# A minibinder against a Pseudoflavonifractor sporulation protein

The binder covered a mostly helical surface of a sporulation protein from Pseudoflavonifractor, where nonpolar side chains lay beside a lysine and a short loop.

Target sequence: MTAYYPLLMKLGITPNYVAFSQTACALKLIRGNPDALQLVTKCLYPDVAKQFGTNWKAVERNIRSAADIAWRCNPQLVTNLAGYPLMERPKAAQFIAILSRADVSSLS

Starting binder, 79 residues: MTFREALAAVKRFIKEGKLTSARAEVYAEMGELLAELEREELESEEIDERRLRQIYYQQRVVKKRLMRLLEEVAAAEAQ

The two are predicted to dock like this:
């Protein structure tokens, strides 16, 4: 079991949301290809979209919704994971980057 | 078919290479999480009935996704 799933739950993002599945999928894809984080609209979001039979803008919107839930439910945890001050809800790409950095140490 | 049966079947197909997508792996891992959360709650000293009902609800949602993956395998094998 990857560490991402309990983390998403702590942030208030539950498995019943499509946002949960798409955020988890994005993180899994970054784990297999870290360069995807640098190319979110060209590579990451389209790759997730292909998995779910949708388009990259819908994926970005769903990840933005996950970030909104996380910020509203547990802004302290989001800020701690970021490691720098957050003055507002992180953007979708920023949220993915925050999550991807937080879970790198669980790879083994 | 129960949630646990669907989960076991999807996990088997992933091991056999019949399901290879990241989406399939995500749904299997989500199912494993929900099974573990159910186990932990049932083993607790004081069961939180509301939390357990939410876990069962989320299992039903994930089960639908697992069943669709099984349908994809069945369709591919009928080809």
């Amino acid at each position: 079991m990857t560490a991402y799933y309990p983390l998403l739950m702590k942030l208030g993002i539950t498995p019943n949301y499509v946002a949960f599945s798409q955020t988890a999928c994005a993180l899994k894809l970054i784990r297999g290809n870290p360069d995807a984080l640098q190319l979110v609209t060209k590579c990451l979001y389209p790759d997730v979209a292909k998995q779910f039979g949708t388009n990259w803008k819908a994926v970005e919107r769903n990840i933005r919704s996950a970030a909104d839930i996380a910020w509203r439910c547990n802004p302290q945890l989001v800020t701690n994971l970021a490691g720098y001050p957050l003055m507002e809800r992180p953007k979708a790409a920023q949220f993915i980057a925050i999550l991807s950095r937080a879970d790198v140490s669980s790879l083994s | 078919m129960t949630f646990r049966e669907a989960l076991a079947a999807v996990k088997r197909f992933i091991k056999e290479g019949k399901l290879t997508s990241a989406r399939a792996e995500v749904y299997a891992e989500m199912g494993e999480l929900l099974a573990e959360l159910e186990r932990e709650e049932l083993e607790s000293e004081e069961i939180d009935e509301r939390r357990l009902r939410q876990i069962y609800y989320q299992q039903r949602v994930v089960k639908k996704r697992l069943m669709r993956l099984l349908e994809e395998v069945a369709a591919a094998e009928a080809q």

The binder's second helix lay across the target's Y5, F20, S21, A24, C25 and K28 and reached Q51 and F52. Its third helix met the target loop at P15 and N16.

All structures and all gains or losses in binding were computed, and none was checked by experiment. Each variant was made from the running best and compared with it. Substitutions always refer to binder residues.

## 1. E29→H

E29 formed a salt bridge with target K28, and both touched and hydrogen-bonded to target Y5. With histidine there, the variant scored far below the starting design and was dropped. No reliable binding pose emerged, plausibly because a mostly neutral ring cannot replace a carboxylate beside lysine.

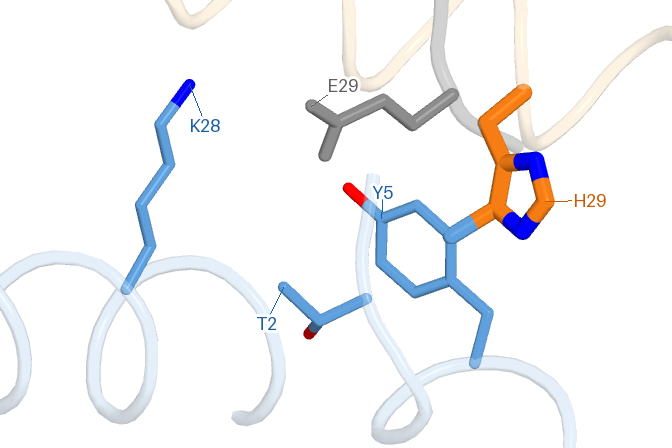
E29→H, with the old side chain gray, the new one orange and target T2, Y5 and K28 blue. Each close-up shows one of several predicted models, with close polar atoms joined by dashes; the text counts only contacts that most of the models share.

## 2. Q58→M

Q58, on the third helix, rested against target P15 and N16. Methionine scored above the starting design, making this variant the running best. It kept both contacts and added target T14, suggesting that a flexible nonpolar chain covered the loop better than an amide.

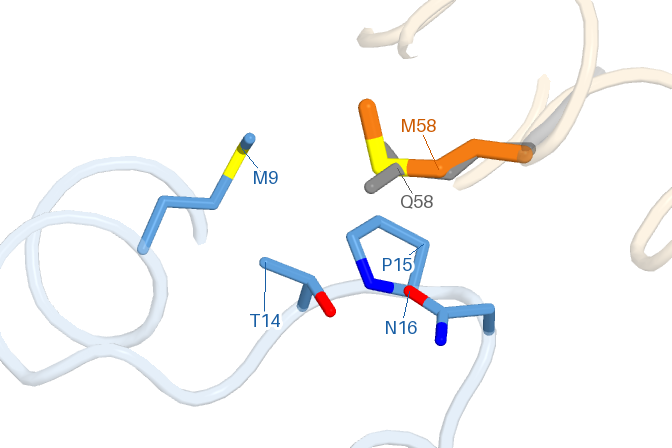
Q58→M beside target M9, T14, P15 and N16.

## 3. E25→K

On the second helix, E25 lay against target K28 and made another salt bridge to it. Reversing the charge scored far below the running best. The binder could not be placed reliably, probably because attraction to K28 had become repulsion.

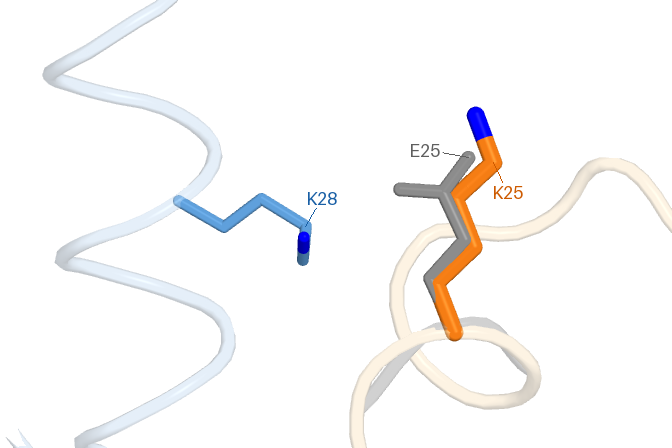
E25→K near target K28, overlaid on the earlier design's pose.

## 4. V61→S

V61, on the third helix, touched target N16. The serine variant scored about level with the running best and was not kept. Serine still reached N16, so this contact apparently did not require a nonpolar side chain.

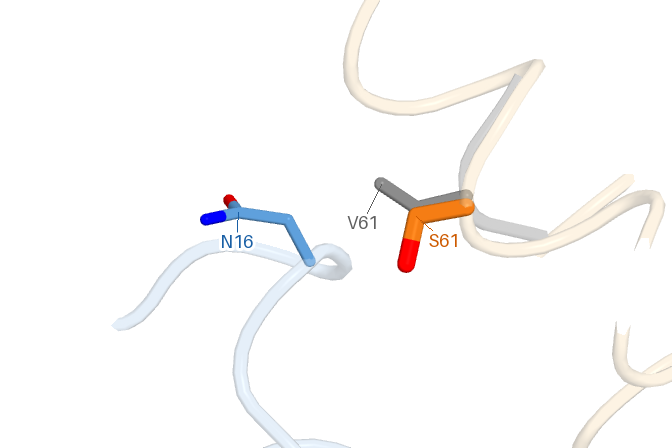
V61→S beside target N16.

## 5. E25→D and M58→L

E25 paired with target K28, while M58 covered the target loop from T14 to N16. Together these substitutions scored far below the running best and left the pose uncertain. Aspartate may have been too short, or branched leucine a poor fit for the loop, but neither was tested alone.

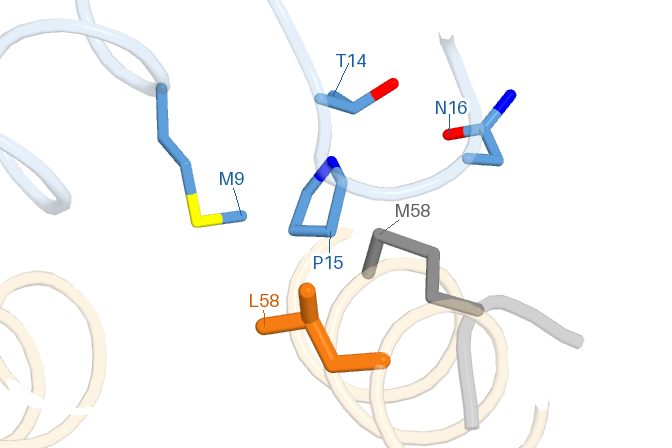
M58→L near target M9, T14, P15 and N16, overlaid on the earlier pose.

## 6. E29→N

Asparagine replaced the glutamate linking target Y5 and K28. The result scored far below the running best, with no dependable model of the complex. Asparagine can hydrogen-bond, but it likely lacked the charge and reach to serve both partners.

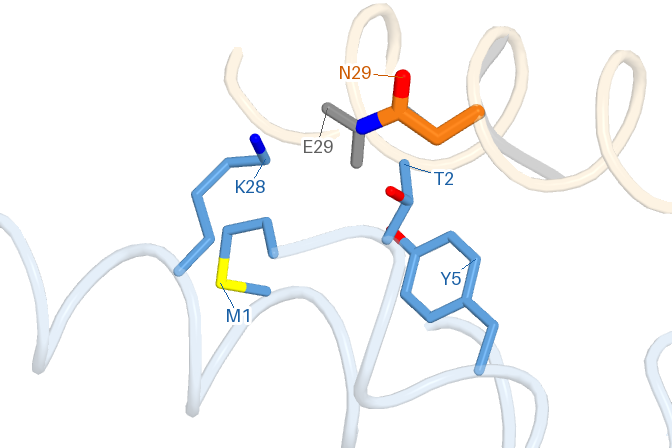
E29→N near target M1, T2, Y5 and K28, overlaid on the earlier pose.

## 7. M30→F

M30, on the second helix, nestled among target Y5, P15, F20 and S21. Phenylalanine scored far below the running best. Its contacts could not be established, though a rigid ring may not have fitted a space to which methionine could adapt.

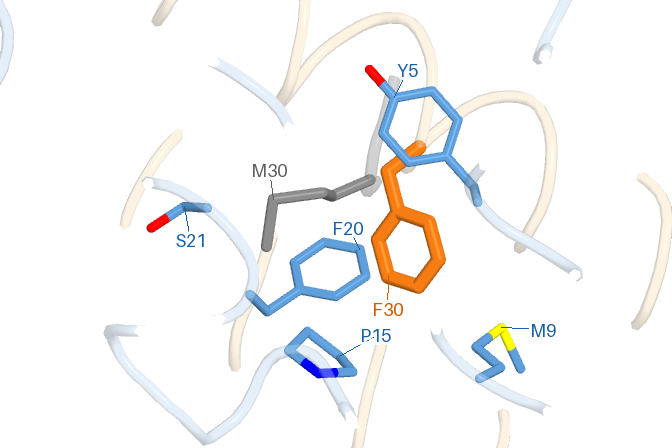
M30→F among target Y5, M9, P15, F20 and S21.

## 8. R23→M and E25→Y

R23 leaned on target Q51 and F52 and made hydrogen bonds with Q51 involving the backbone, while E25 paired with target K28. Removing both charges gave a variant that scored far below the running best. It had no settled pose, and lost polar contacts at either site could have been responsible.

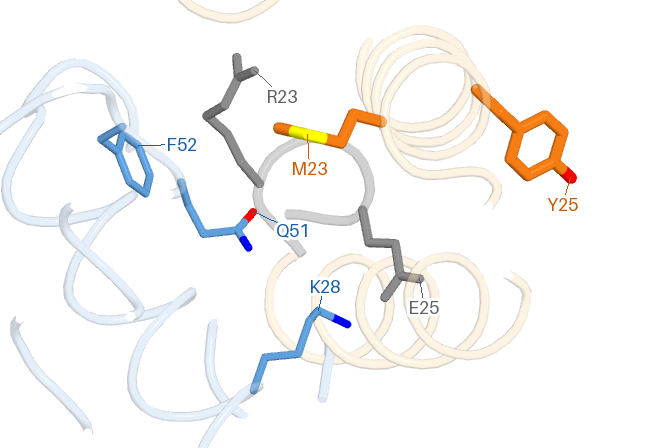
R23→M and E25→Y near target K28, Q51 and F52, overlaid on the earlier pose.

## 9. Y57→L and M58→E

Y57 touched target N16, and its neighbour M58 spanned target T14 to N16. This pair scored far below the running best, without a trustworthy pose. Placing a charge against the loop's proline may have been costly, as may losing the tyrosine ring.

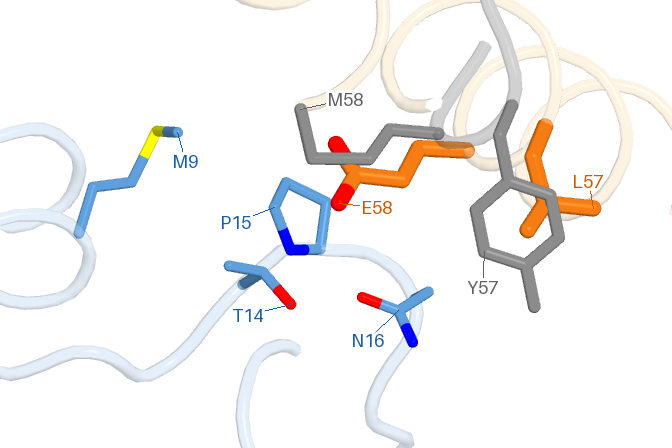
Y57→L and M58→E beside target M9, T14, P15 and N16.

## 10. L34→F

From the second helix, L34 contacted target P15. Phenylalanine scored about the same as the running best, so leucine stayed. The ring kept P15 and added target M9. Elsewhere, binder V26 reached target Y5 and binder R65 hydrogen-bonded to the backbone of target P15 and N16, while binder M30 lost target S21. The contacts do not explain why these additions brought no gain.

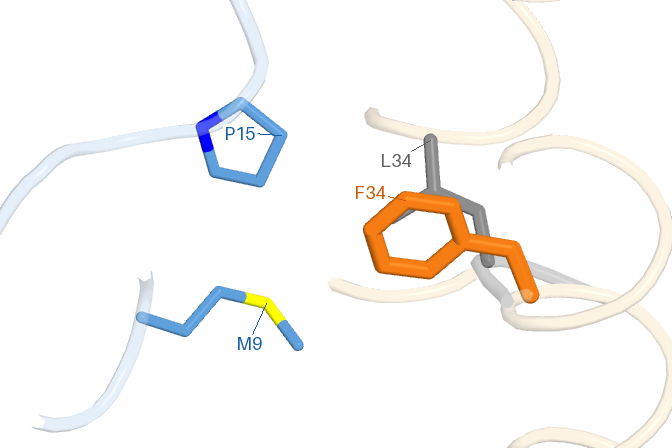
L34→F beside target M9 and P15.

## 11. E29→V

The glutamate that engaged target Y5 and K28 became valine. This variant scored far below the running best and had no well-defined placement. Valine's side chain can form neither a hydrogen bond nor a salt bridge, which probably accounted for the drop.

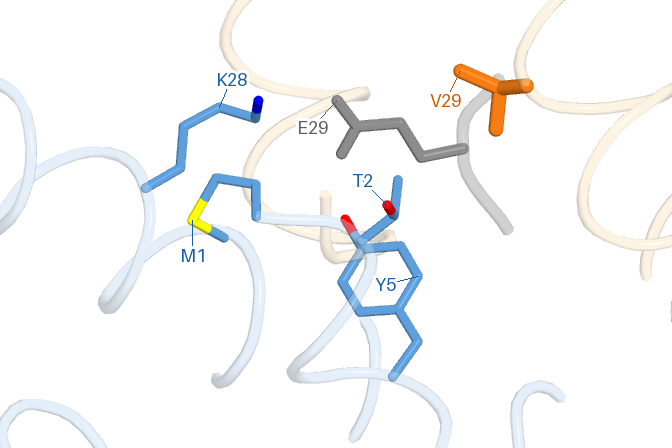
E29→V near target M1, T2, Y5 and K28, overlaid on the earlier pose.

## 12. L33→I and L37→N

In the running best, L33 and L37 sat a helical turn apart, both touching target M9. The double substitution scored far below that design, leaving the binding geometry unresolved. Isoleucine's different branching or asparagine's polarity may have disturbed this nonpolar patch.

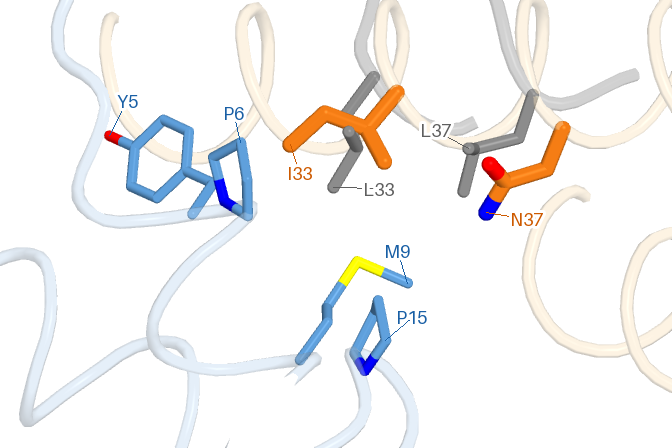
L33→I and L37→N beside target Y5, P6, M9 and P15.

## 13. R23→A and E25→R

R23 contacted target Q51 and F52, and E25 complemented target K28. With alanine and arginine in their places, the binder scored far below the running best and found no convincing pose. Lost packing at 23 and repulsion at 25 were both plausible causes.

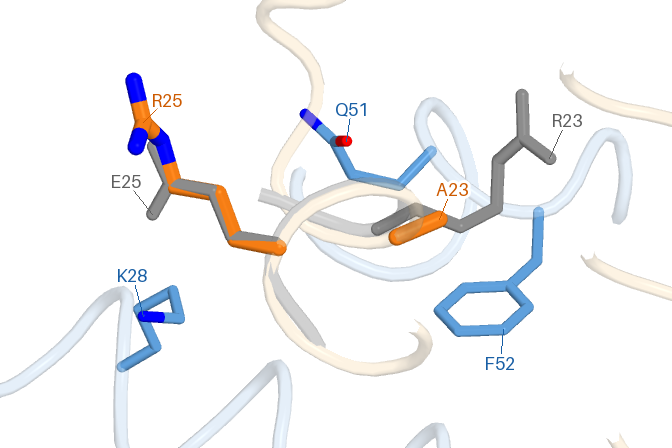
R23→A and E25→R near target K28, Q51 and F52, overlaid on the earlier pose.

## 14. A22→T and E29→D

A22 made a backbone hydrogen bond to target Q51, and E29 bridged target Y5 and K28. The variant scored below the running best and was set aside.

Threonine kept the backbone bond and added contacts with target C25, K28 and L29, while aspartate preserved the hydrogen bond and salt bridge. However, binder V26 lost target K28, and binder Y27 lost target S21. The retained charge may explain why this drop was milder than the earlier ones at position 29, but the loss cannot be assigned to either substitution.

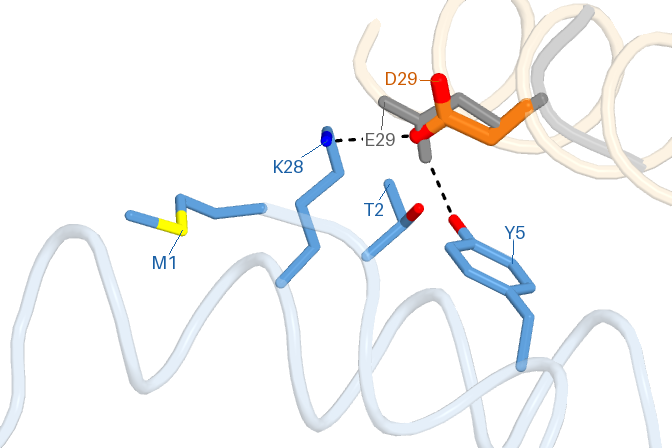
E29→D beside target M1, T2, Y5 and K28.

## 15. A22→L

A22, with its backbone bond to target Q51, was now changed alone. Leucine scored above the running best and was carried forward with M58. It retained the bond and settled against target L29 and Q51. The larger nonpolar side chain probably outweighed the packing lost between binder E25 and target K28, and between binder M30 and target Y5.

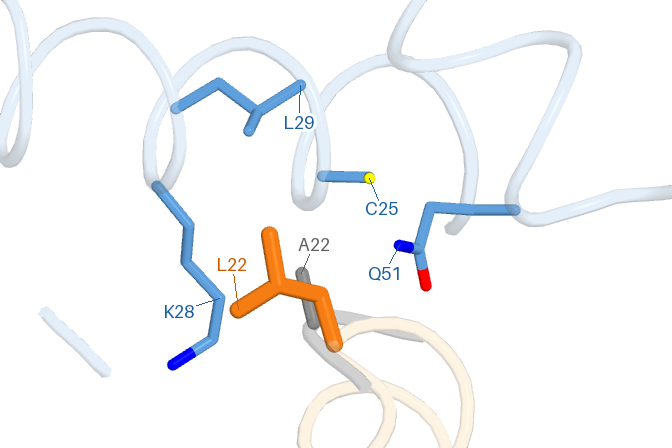
A22→L among target C25, K28, L29 and Q51.

## 16. E29→W

E29 now touched target T2 as well as bonding to Y5 and K28. Tryptophan scored far below the running best, and no credible complex was predicted. Its bulk apparently could not compensate for the missing carboxylate.

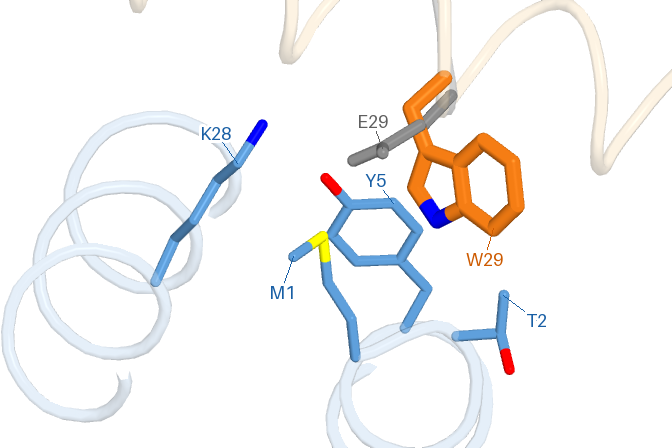
E29→W beside target M1, T2, Y5 and K28.

## 17. L22→I and E25→H

L22 lay against target L29 and Q51, and E25 still held its salt bridge to target K28. Changing both scored far below the running best and made the pose unreliable. Loss of the salt bridge would fit the other results at 25, although isoleucine may also have contributed.

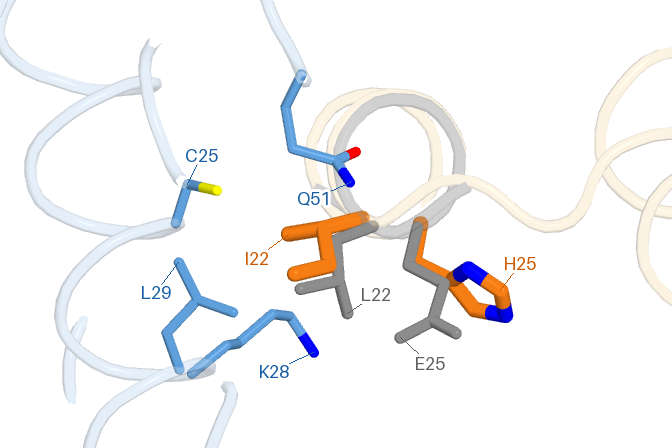
L22→I and E25→H near target C25, K28, L29 and Q51, overlaid on the earlier pose.

## 18. E40→Q and M58→F

E40, on the second helix, had no lasting contact with the target, whereas M58 covered target T14, P15 and N16. This variant scored above the running best, and both substitutions were kept. Phenylalanine met the same loop residues, and Q40 made no consistent contact. A broad ring may suit the proline, but removing the charge at 40 could also have helped.

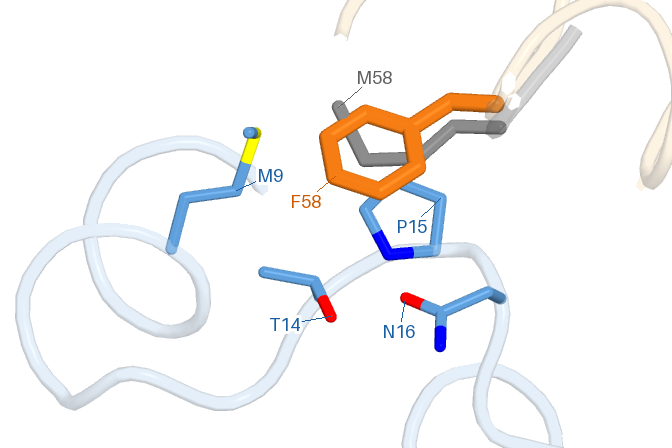
M58→F beside target M9, T14, P15 and N16.

## 19. R23→L

R23 still hydrogen-bonded to target Q51 and lay against target F52. Leucine scored far below the running best and was not kept. No clear pose remained, suggesting that a nonpolar side chain could not replace arginine's reach and hydrogen bonding.

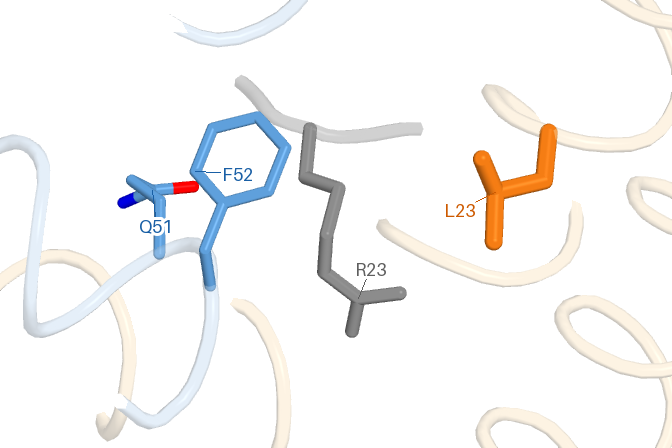
R23→L near target Q51 and F52, overlaid on the earlier pose.

## What this target wants from a binder

The best design overall was variant 18, carrying A22→L, E40→Q and Q58→F, the last by way of methionine. It scored far above the starting design, and its interface was predicted with confidence.

Final sequence: MTFREALAAVKRFIKEGKLTSLRAEVYAEMGELLAELERQELESEEIDERRLRQIYYFQRVVKKRLMRLLEEVAAAEAQ

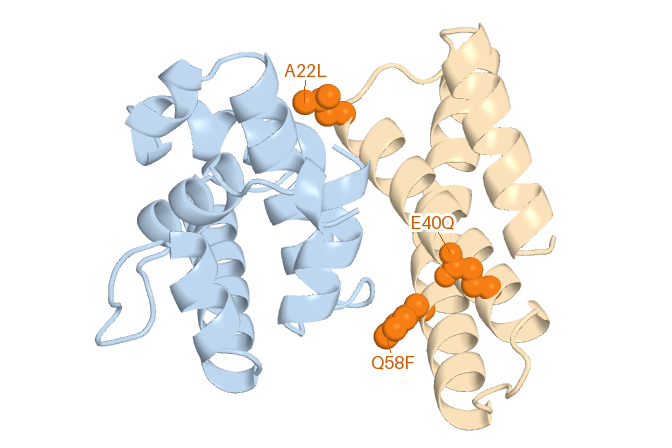
The final complex, with the target pale blue, the binder pale orange and side chains that differ from the start as orange spheres.

The predictions favored glutamates at binder positions 25 and 29, both paired with target K28, with E29 also hydrogen-bonding to target Y5. They also favored arginine at 23 against target Q51 and F52, and flexible methionine at 30 against target P15, F20 and S21.

Predicted gains came around this core, from leucine at 22 near target L29 and a large nonpolar residue at 58 on the target loop: methionine, or phenylalanine together with Q40. Position 34 tolerated phenylalanine and position 61 serine, without benefit.

The predictions argued against removing the negative charge at 29, reversing it at 25, replacing R23 with leucine or putting phenylalanine at 30. On the weaker evidence of paired substitutions, they also disfavored shortening either glutamate, placing a charge at 58, or disturbing binder L33, L37 and Y57.